Client: My target is a halobacterial output domain-containing protein from Halobacteria, possibly just one domain of it.

Target sequence: MNSLEPTADVDTADEQLSMAVVDLVARTSDTDPVELEPLYDAIDPDLLDSLPAEAGFTSLEFAYHGYIVTVTATGESVEVTLEDGGGSADESTDTRIDSSP

Starting minibinder, 82 residues: PPPYYLELRKIGPNEWVSVEDINMTIFLRRLSPDSLEFIITFRVITKKGKPVEIRITLIEKSFEEAKRKLIRIRNRVRKLAQ

Predicted structure:
Amino acid sequence: MNSLEPTADVDTADEQLSMAVVDLVARTSDTDPVELEPLYDAIDPDLLDSLPAEAGFTSLEFAYHGYIVTVTATGESVEVTLEDGGGSADESTDTRIDSSP
Amino acid sequence: PPPYYLELRKIGPNEWVSVEDINMTIFLRRLSPDSLEFIITFRVITKKGKPVEIRITLIEKSFEEAKRKLIRIRNRVRKLAQ
Repeated sequence: MNSLEPTADVDTADEQLSMAVVDLVARTSDTDPVELEPLYDAIDPDLLDSLPAEAGFTSLEFAYHGYIVTVTATGESVEVTLEDGGGSADESTDTRIDSSP
Repeated sequence: PPPYYLELRKIGPNEWVSVEDINMTIFLRRLSPDSLEFIITFRVITKKGKPVEIRITLIEKSFEEAKRKLIRIRNRVRKLAQ
């Protein structure tokens, strides 16, 4: 279990991907699931639950509750990974004084 | 086959983009003679005025094999704007 990269490995035969996404986001943000933005405001949950079964599916990326959620096909299952949803904190650009003299 | 579903513009040796739909951009990249990568980006303004972006990547052998999936996916994503 890797707290630096919030990740869940989802067996879609046993678990709905939409539920796994909400659970991972809630845990990662230390937020009660009922306090999260409704998933259907970010993506159709039926699309999310059915898309990994499509032949050729490789990945899906969408913004949800301040994260960039990435779902990646891993053969028999999918991996859900969260990234912070933008330029909020990496500061790599902030510390760069400027590159133009 | 749809009468016309894409207007492709070449942007690199093995890369094209479709700009037919303000809410949907399709980026295509040839990975091999029989393998095309489709990166579909949907940009939708929800009923609450919130912009959302959804990106889906599929690997298909041809446009024909992707076509039915693209239409179904587009219809589902457009529900966010209703």

What does the site look like?

Consultant: It combines an exposed strand, a hydrophobic patch and an acidic rim. The binder's fifth strand pairs its backbone with target G56, T58, S59 and E61. Binder I54, I56 and L58 on that strand, with I73 and L80 on the helix, cover target I43, L47, L51, F57 and L60. Basic binder side chains meet target E37, D41, D44 and E54. All complexes here are computed models, so the binding outcomes are predictions too, not measurements.

Client: Call the best design so far the parent. Is the predicted effect of I56M, E60Q and K69D on affinity enhancing, neutral or detrimental?

Consultant: Neutral in the prediction, so the parent stays. The binder docks differently: its residue 56 leaves target L51 and L60 for G56 and F57, while its helix residue 69 loses target E54 and A55. The new arrangement may offset those losses.

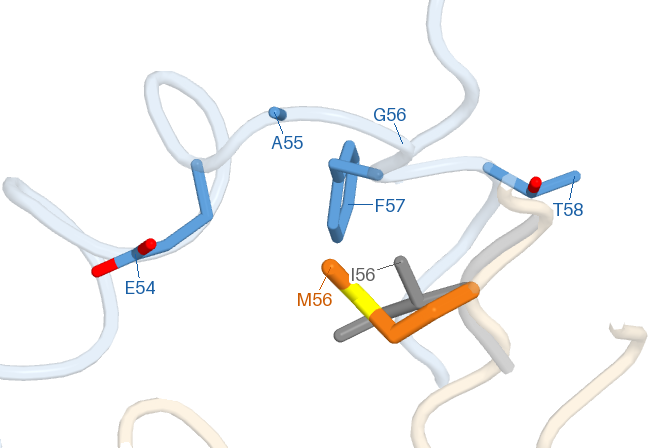
I56M near target E54 to T58, with the old binder laid onto the new pose, the old side chain gray, the new orange and target residues blue. In every panel, a dashed line is a polar contact in that particular model; the description keeps to bonds found in a majority of the models.

Client: True or false: I54M, E60Y and R76K weaken predicted binding.

Consultant: False; predicted binding barely shifts. Binder M54 reaches target F62 as well as I43, and loop residue Y60 lies against target A55 and G56. However, binder residue 76 trades its salt bridge with target D44 for a hydrogen bond to S50. Gains and losses may cancel.

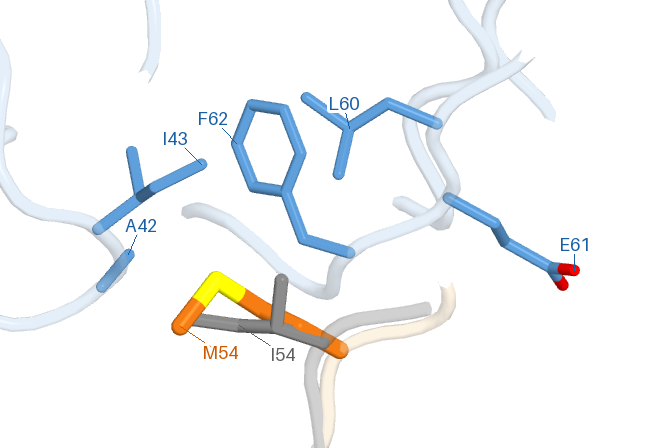
I54M beside target I43, L60 and F62.

Client: Is the expected effect of K50H and L58H on affinity positive, negative or null?

Consultant: Negative, as modelled. Binder residue 50 loses its salt bridge to target E37, and residue 58 slips from target F57 to G56 as the binder shifts. Polar histidine may suit the aromatic patch less than leucine, though either mutation could be responsible.

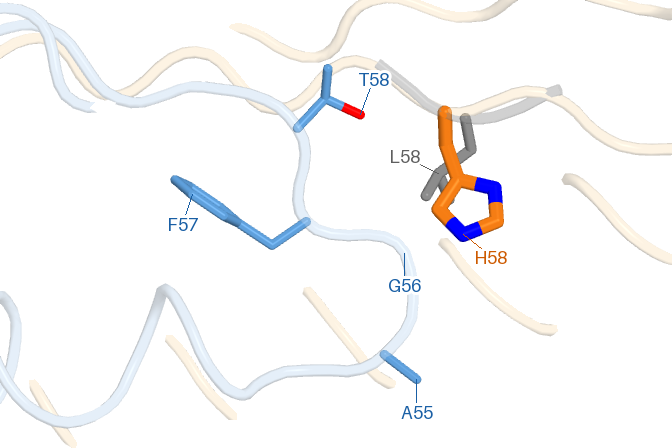
L58H near target G56 and F57, with the old binder overlaid on the new pose.

Client: Predict which way R55P and I59F shift affinity.

Consultant: Sharply downward in the prediction, with no reliable docking arrangement. In the parent, these positions pair with the backbone of target E61 and G56. Proline lacks an amide hydrogen and fits strands poorly, making it the likelier culprit, but I59F is not cleared.

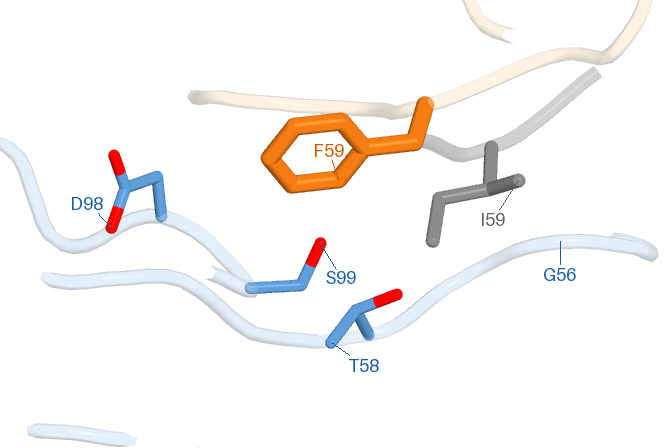
I59F near target G56 and T58.

Client: Do K50Y, I56K and R76Q give better predicted affinity than the parent has?

Consultant: No, poorer predicted affinity. Salt bridges to target E37 and D44 disappear, and binder K56 turns from target L51 and L60 toward E54. The strand pairing shifts too, plausibly because burying a charge in that hydrophobic spot is costly.

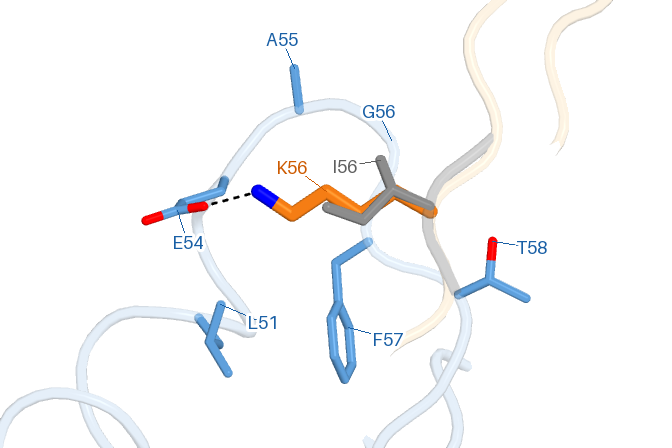
I56K near target L51, E54 and F57, with the old binder overlaid on the new pose.

Client: Is the variant with R55K and K69M expected to bind worse?

Consultant: No, about equally in the model. Binder K55 loses the salt bridge to target E61 but holds the backbone pairing. Binder M69 still rests on target E54, without the hydrogen bond to A55. Those side-chain bonds appear dispensable here.

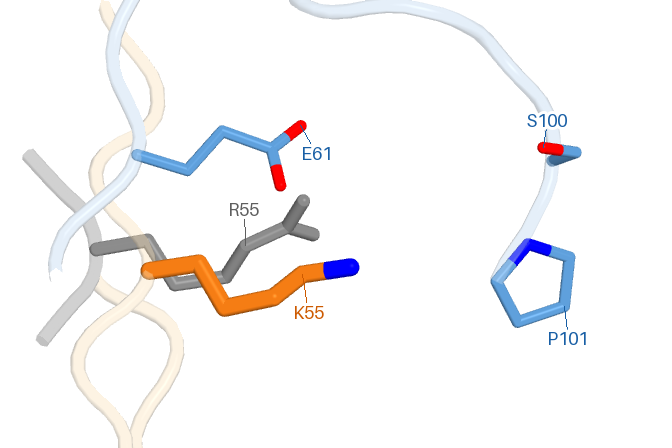
R55K beside target E61.

Client: How would you classify K69Y with R76M: enhancing, neutral or detrimental?

Consultant: Detrimental to predicted affinity. Binder Y69 lies against target E54 and A55, and M76 against target L47, but the hydrogen bond to A55 and salt bridge to D44 are gone. Removing both polar links may loosen the helix, which also loses packing through I73 and L80.

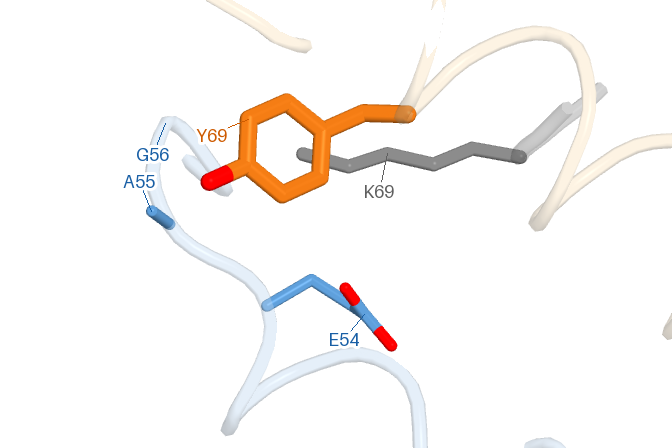
K69Y beside target E54, A55 and G56.

Client: True or false: T25I and R55K make a weaker binder in the model.

Consultant: False, it is predicted to be stronger, and this variant becomes the parent. Binder residue 25, on the third strand, has no lasting target contact, and K55 keeps only the backbone pairing with target E61. The contacts do not explain the gain.

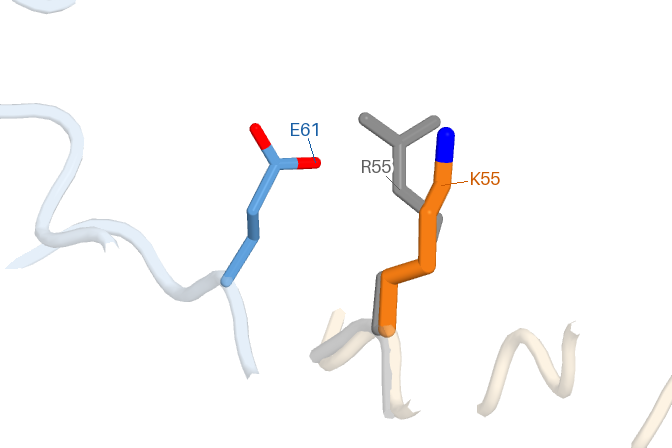
R55K opposite target E61.

Client: Do Y4N, L36R and R76K have a positive, negative or null effect?

Consultant: Positive for predicted affinity, so all three carry forward. Binder residues 4 and 36 sit in loops without stable target contacts. Binder K76 touches target L47 and hydrogen-bonds to S50, as arginine already does in this parent. Binder I56 adds contact with target F57, but no single mutation can take the credit.

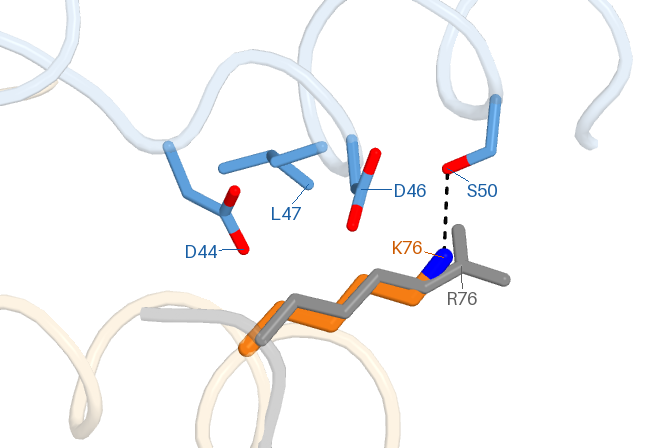
R76K among target D44, D46, L47 and S50.

Client: In which direction should T46Y and T57Y move affinity?

Consultant: Downward; computed affinity drops. Binder Y46, on the fourth strand, now leans on target D41. Binder Y57 keeps its backbone pairing but loses threonine's hydrogen bond to target S59, and binder K79 loses its salt bridge to target D44. The bulky rings may unsettle the fit.

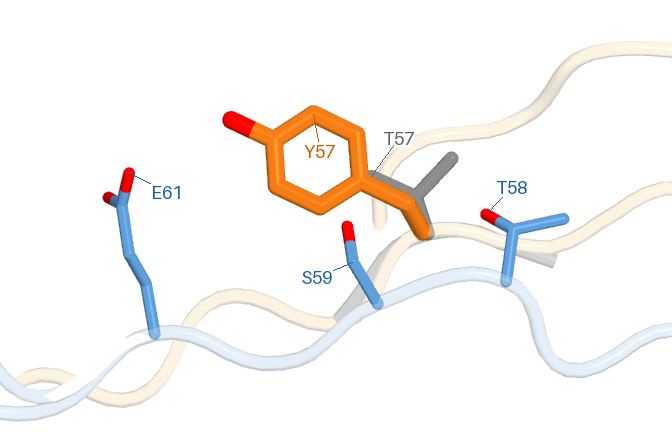
T57Y beside target T58, S59 and E61.

Client: Do F27T, T57S and K76R improve on the parent's predicted affinity?

Consultant: No, it is predicted to be about equal. Binder S57 retains a hydroxyl and the hydrogen bond to target S59, which may explain the tolerance. Binder R76 stays on target L47 without bonding to S50, and strand residue 27 remains off the interface.

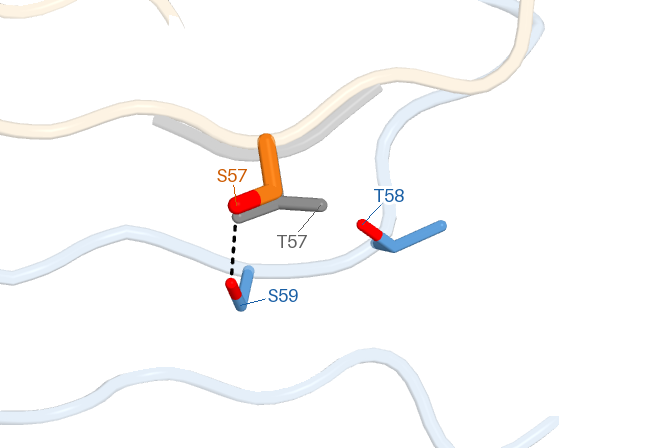
T57S beside target T58 and S59.

Client: Would the variant with A66L and V77I be predicted to bind worse?

Consultant: No, better by prediction, and it becomes the parent. Both mutations are in the binder's helix. Valine 77 only grazes target L47, whereas the larger isoleucine settles against it, joined by binder I73. Fuller hydrophobic coverage is a plausible cause, though binder L66 could help without touching the target.

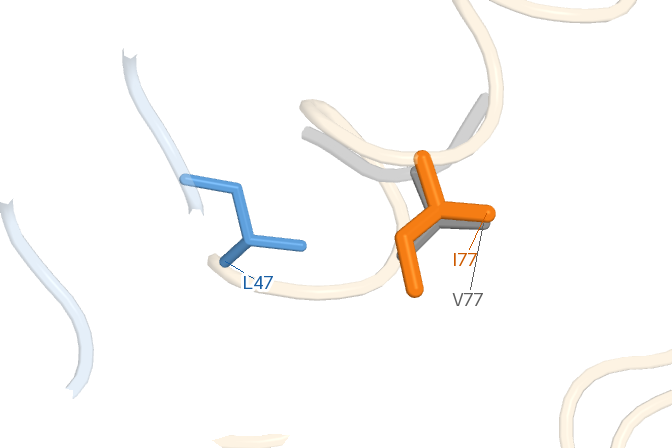
V77I beside target L47.

Client: Are K48S and E60A together enhancing, neutral or detrimental?

Consultant: Neutral for modelled affinity. Both are binder loop positions: residue 48 gives up its salt bridge to target D41, while residue 60 has little contact to lose. Binder K69 gains a salt bridge to target E54, which may compensate.

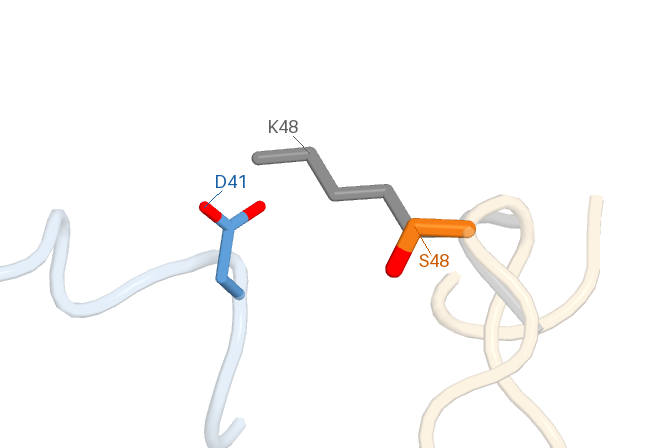
K48S near target D41.

Client: True or false: T57S with K76S lowers predicted affinity.

Consultant: False; the prediction hardly moves. Binder S57 preserves the bonds to target T58 and S59. Binder S76 still touches target L47 and hydrogen-bonds to D44 instead of S50, suggesting that this position does not need a positive charge.

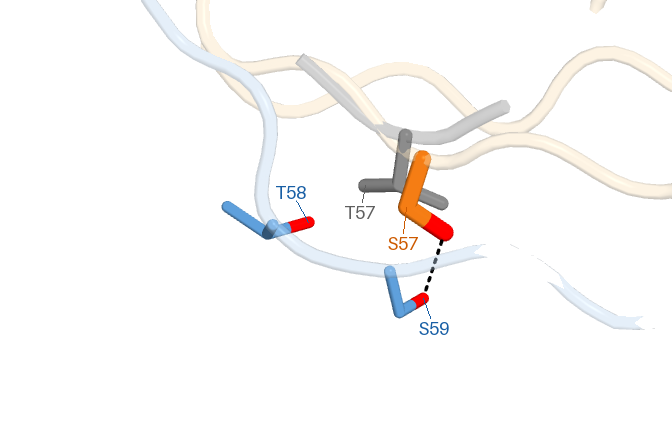
T57S opposite target T58 and S59.

Client: Positive, negative or null for K69Q and I73V?

Consultant: Null for predicted affinity. Binder Q69 keeps the hydrogen bond to the backbone of target A55 and adds one to E54. The smaller binder V73 holds target L47 but no longer reaches L51, so a polar gain may balance a packing loss.

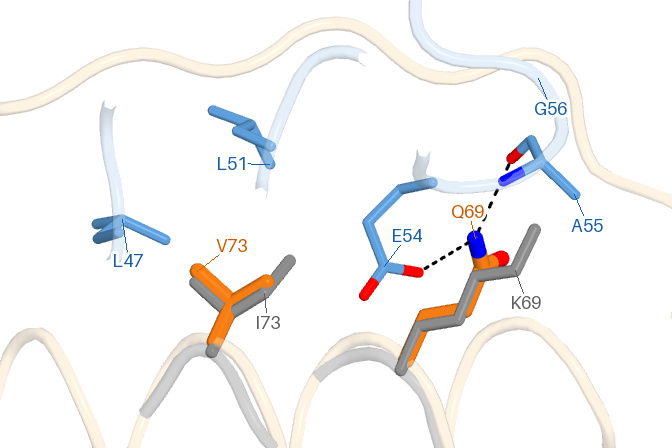
K69Q and I73V near target L47, L51, E54 and A55.

Client: Which way do you expect F38Y, K55R and K76S to shift affinity?

Consultant: Neither way; expected affinity is about unchanged. Binder R55 restores the salt bridge to target E61, S76 again bonds to target D44, and strand residue 38 makes no lasting contact. That salt bridge again seems to matter little.

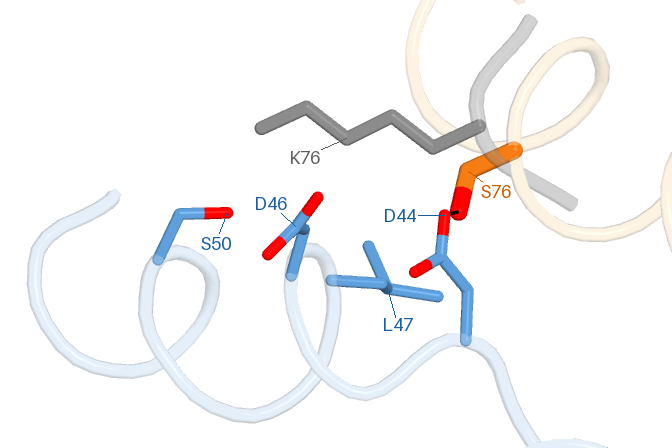
K76S among target D44, L47 and S50.

Client: Do I22P, T57S and E60A beat the parent on predicted affinity?

Consultant: No, the predictions are about equal. This proline falls in a binder loop off the interface, binder S57 maintains the strand pairing, and A60 loses only a glancing touch on target A55. The main contacts survive, which probably explains the result.

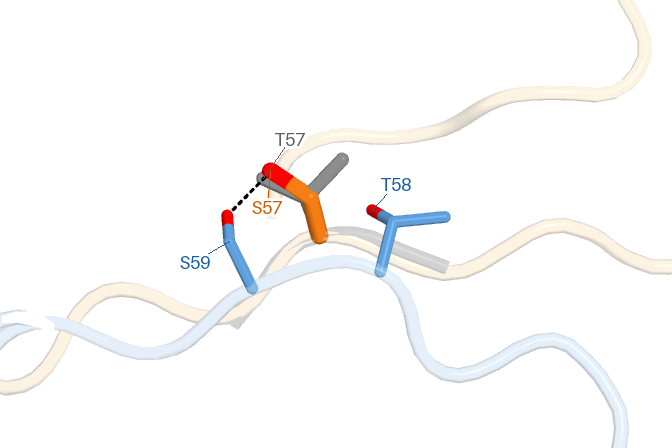
T57S with target T58 and S59.

Client: Is the variant with K55A and I56K expected to bind worse?

Consultant: Yes, far worse in the prediction. The binder docks differently, with its A55 pairing to target T58 and S59 instead of E61. Binder K56 abandons target L51 and L60 for a salt bridge with E54. Both variants carrying I56K fare badly, which implicates the lysine, although neither isolates it.

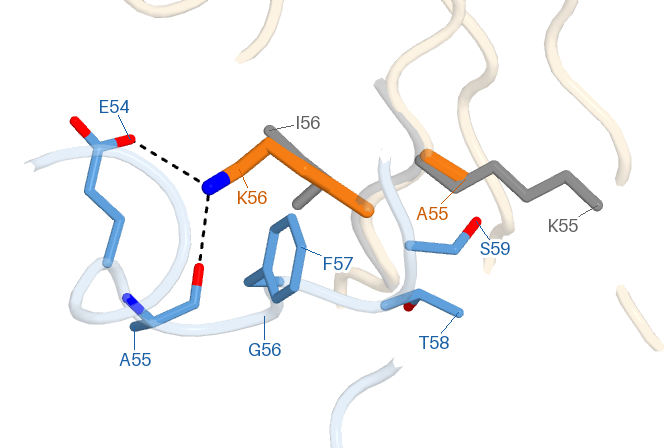
I56K and K55A near target E54 to S59, with the old binder overlaid on the new pose.

Client: Classify I54E, K55H and I59S: enhancing, neutral or detrimental?

Consultant: Detrimental to computed affinity. Backbone pairing with target E61 and G56 survives, but binder E54 puts a carboxylate against hydrophobic target I43, near the acidic rim. Binder L80 also loses target D41 and A42. The charge is a likely cause, though the other mutations may contribute.

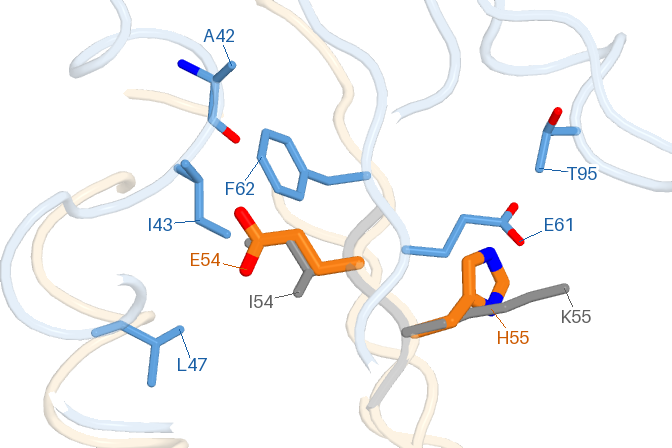
I54E and K55H near target I43, E61 and F62, with the old binder overlaid on the new pose.

Client: Which design comes out best overall?

Consultant: The one carrying Y4N, T25I, L36R, R55K, A66L, R76K and V77I. It is predicted to bind far better than the start, with a confidently modelled interface.

Final sequence: PPPNYLELRKIGPNEWVSVEDINMIIFLRRLSPDSREFIITFRVITKKGKPVEIKITLIEKSFEELKRKLIRIRNKIRKLAQ

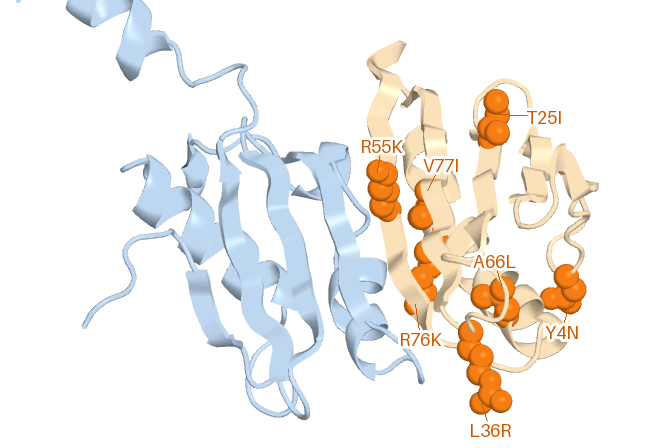
The final complex, with the target pale blue, the binder pale orange and side chains that differ from the start as orange spheres.

Client: So what does this target want from a binder?

Consultant: The predictions favor a strand whose positions 55, 57 and 59 pair with the target's backbone, with lysine or arginine at 55 and a small hydroxyl side chain at 57. They favor hydrophobic binder residues at 54, 56 and 58 against target I43, L51, L60 and F57. On the binder's helix, aliphatic residues at 73, 77 and 80 cover target L47, L51 and I43.

At the rim, binder R72 and K79 complement target E54 and D44, and binder position 76 accepts lysine, arginine or serine. Salt bridges to target D41 and E61 look optional. Every improved variant also changes a position off the interface, so the supporting fold may matter.

Since the mutations come in groups, the warnings are inferences: the predictions argue against proline in the pairing strand, charge at binder 54 or 56, histidine at 58, a bulky ring at 57, and losing the polar links at 69 and 76 together.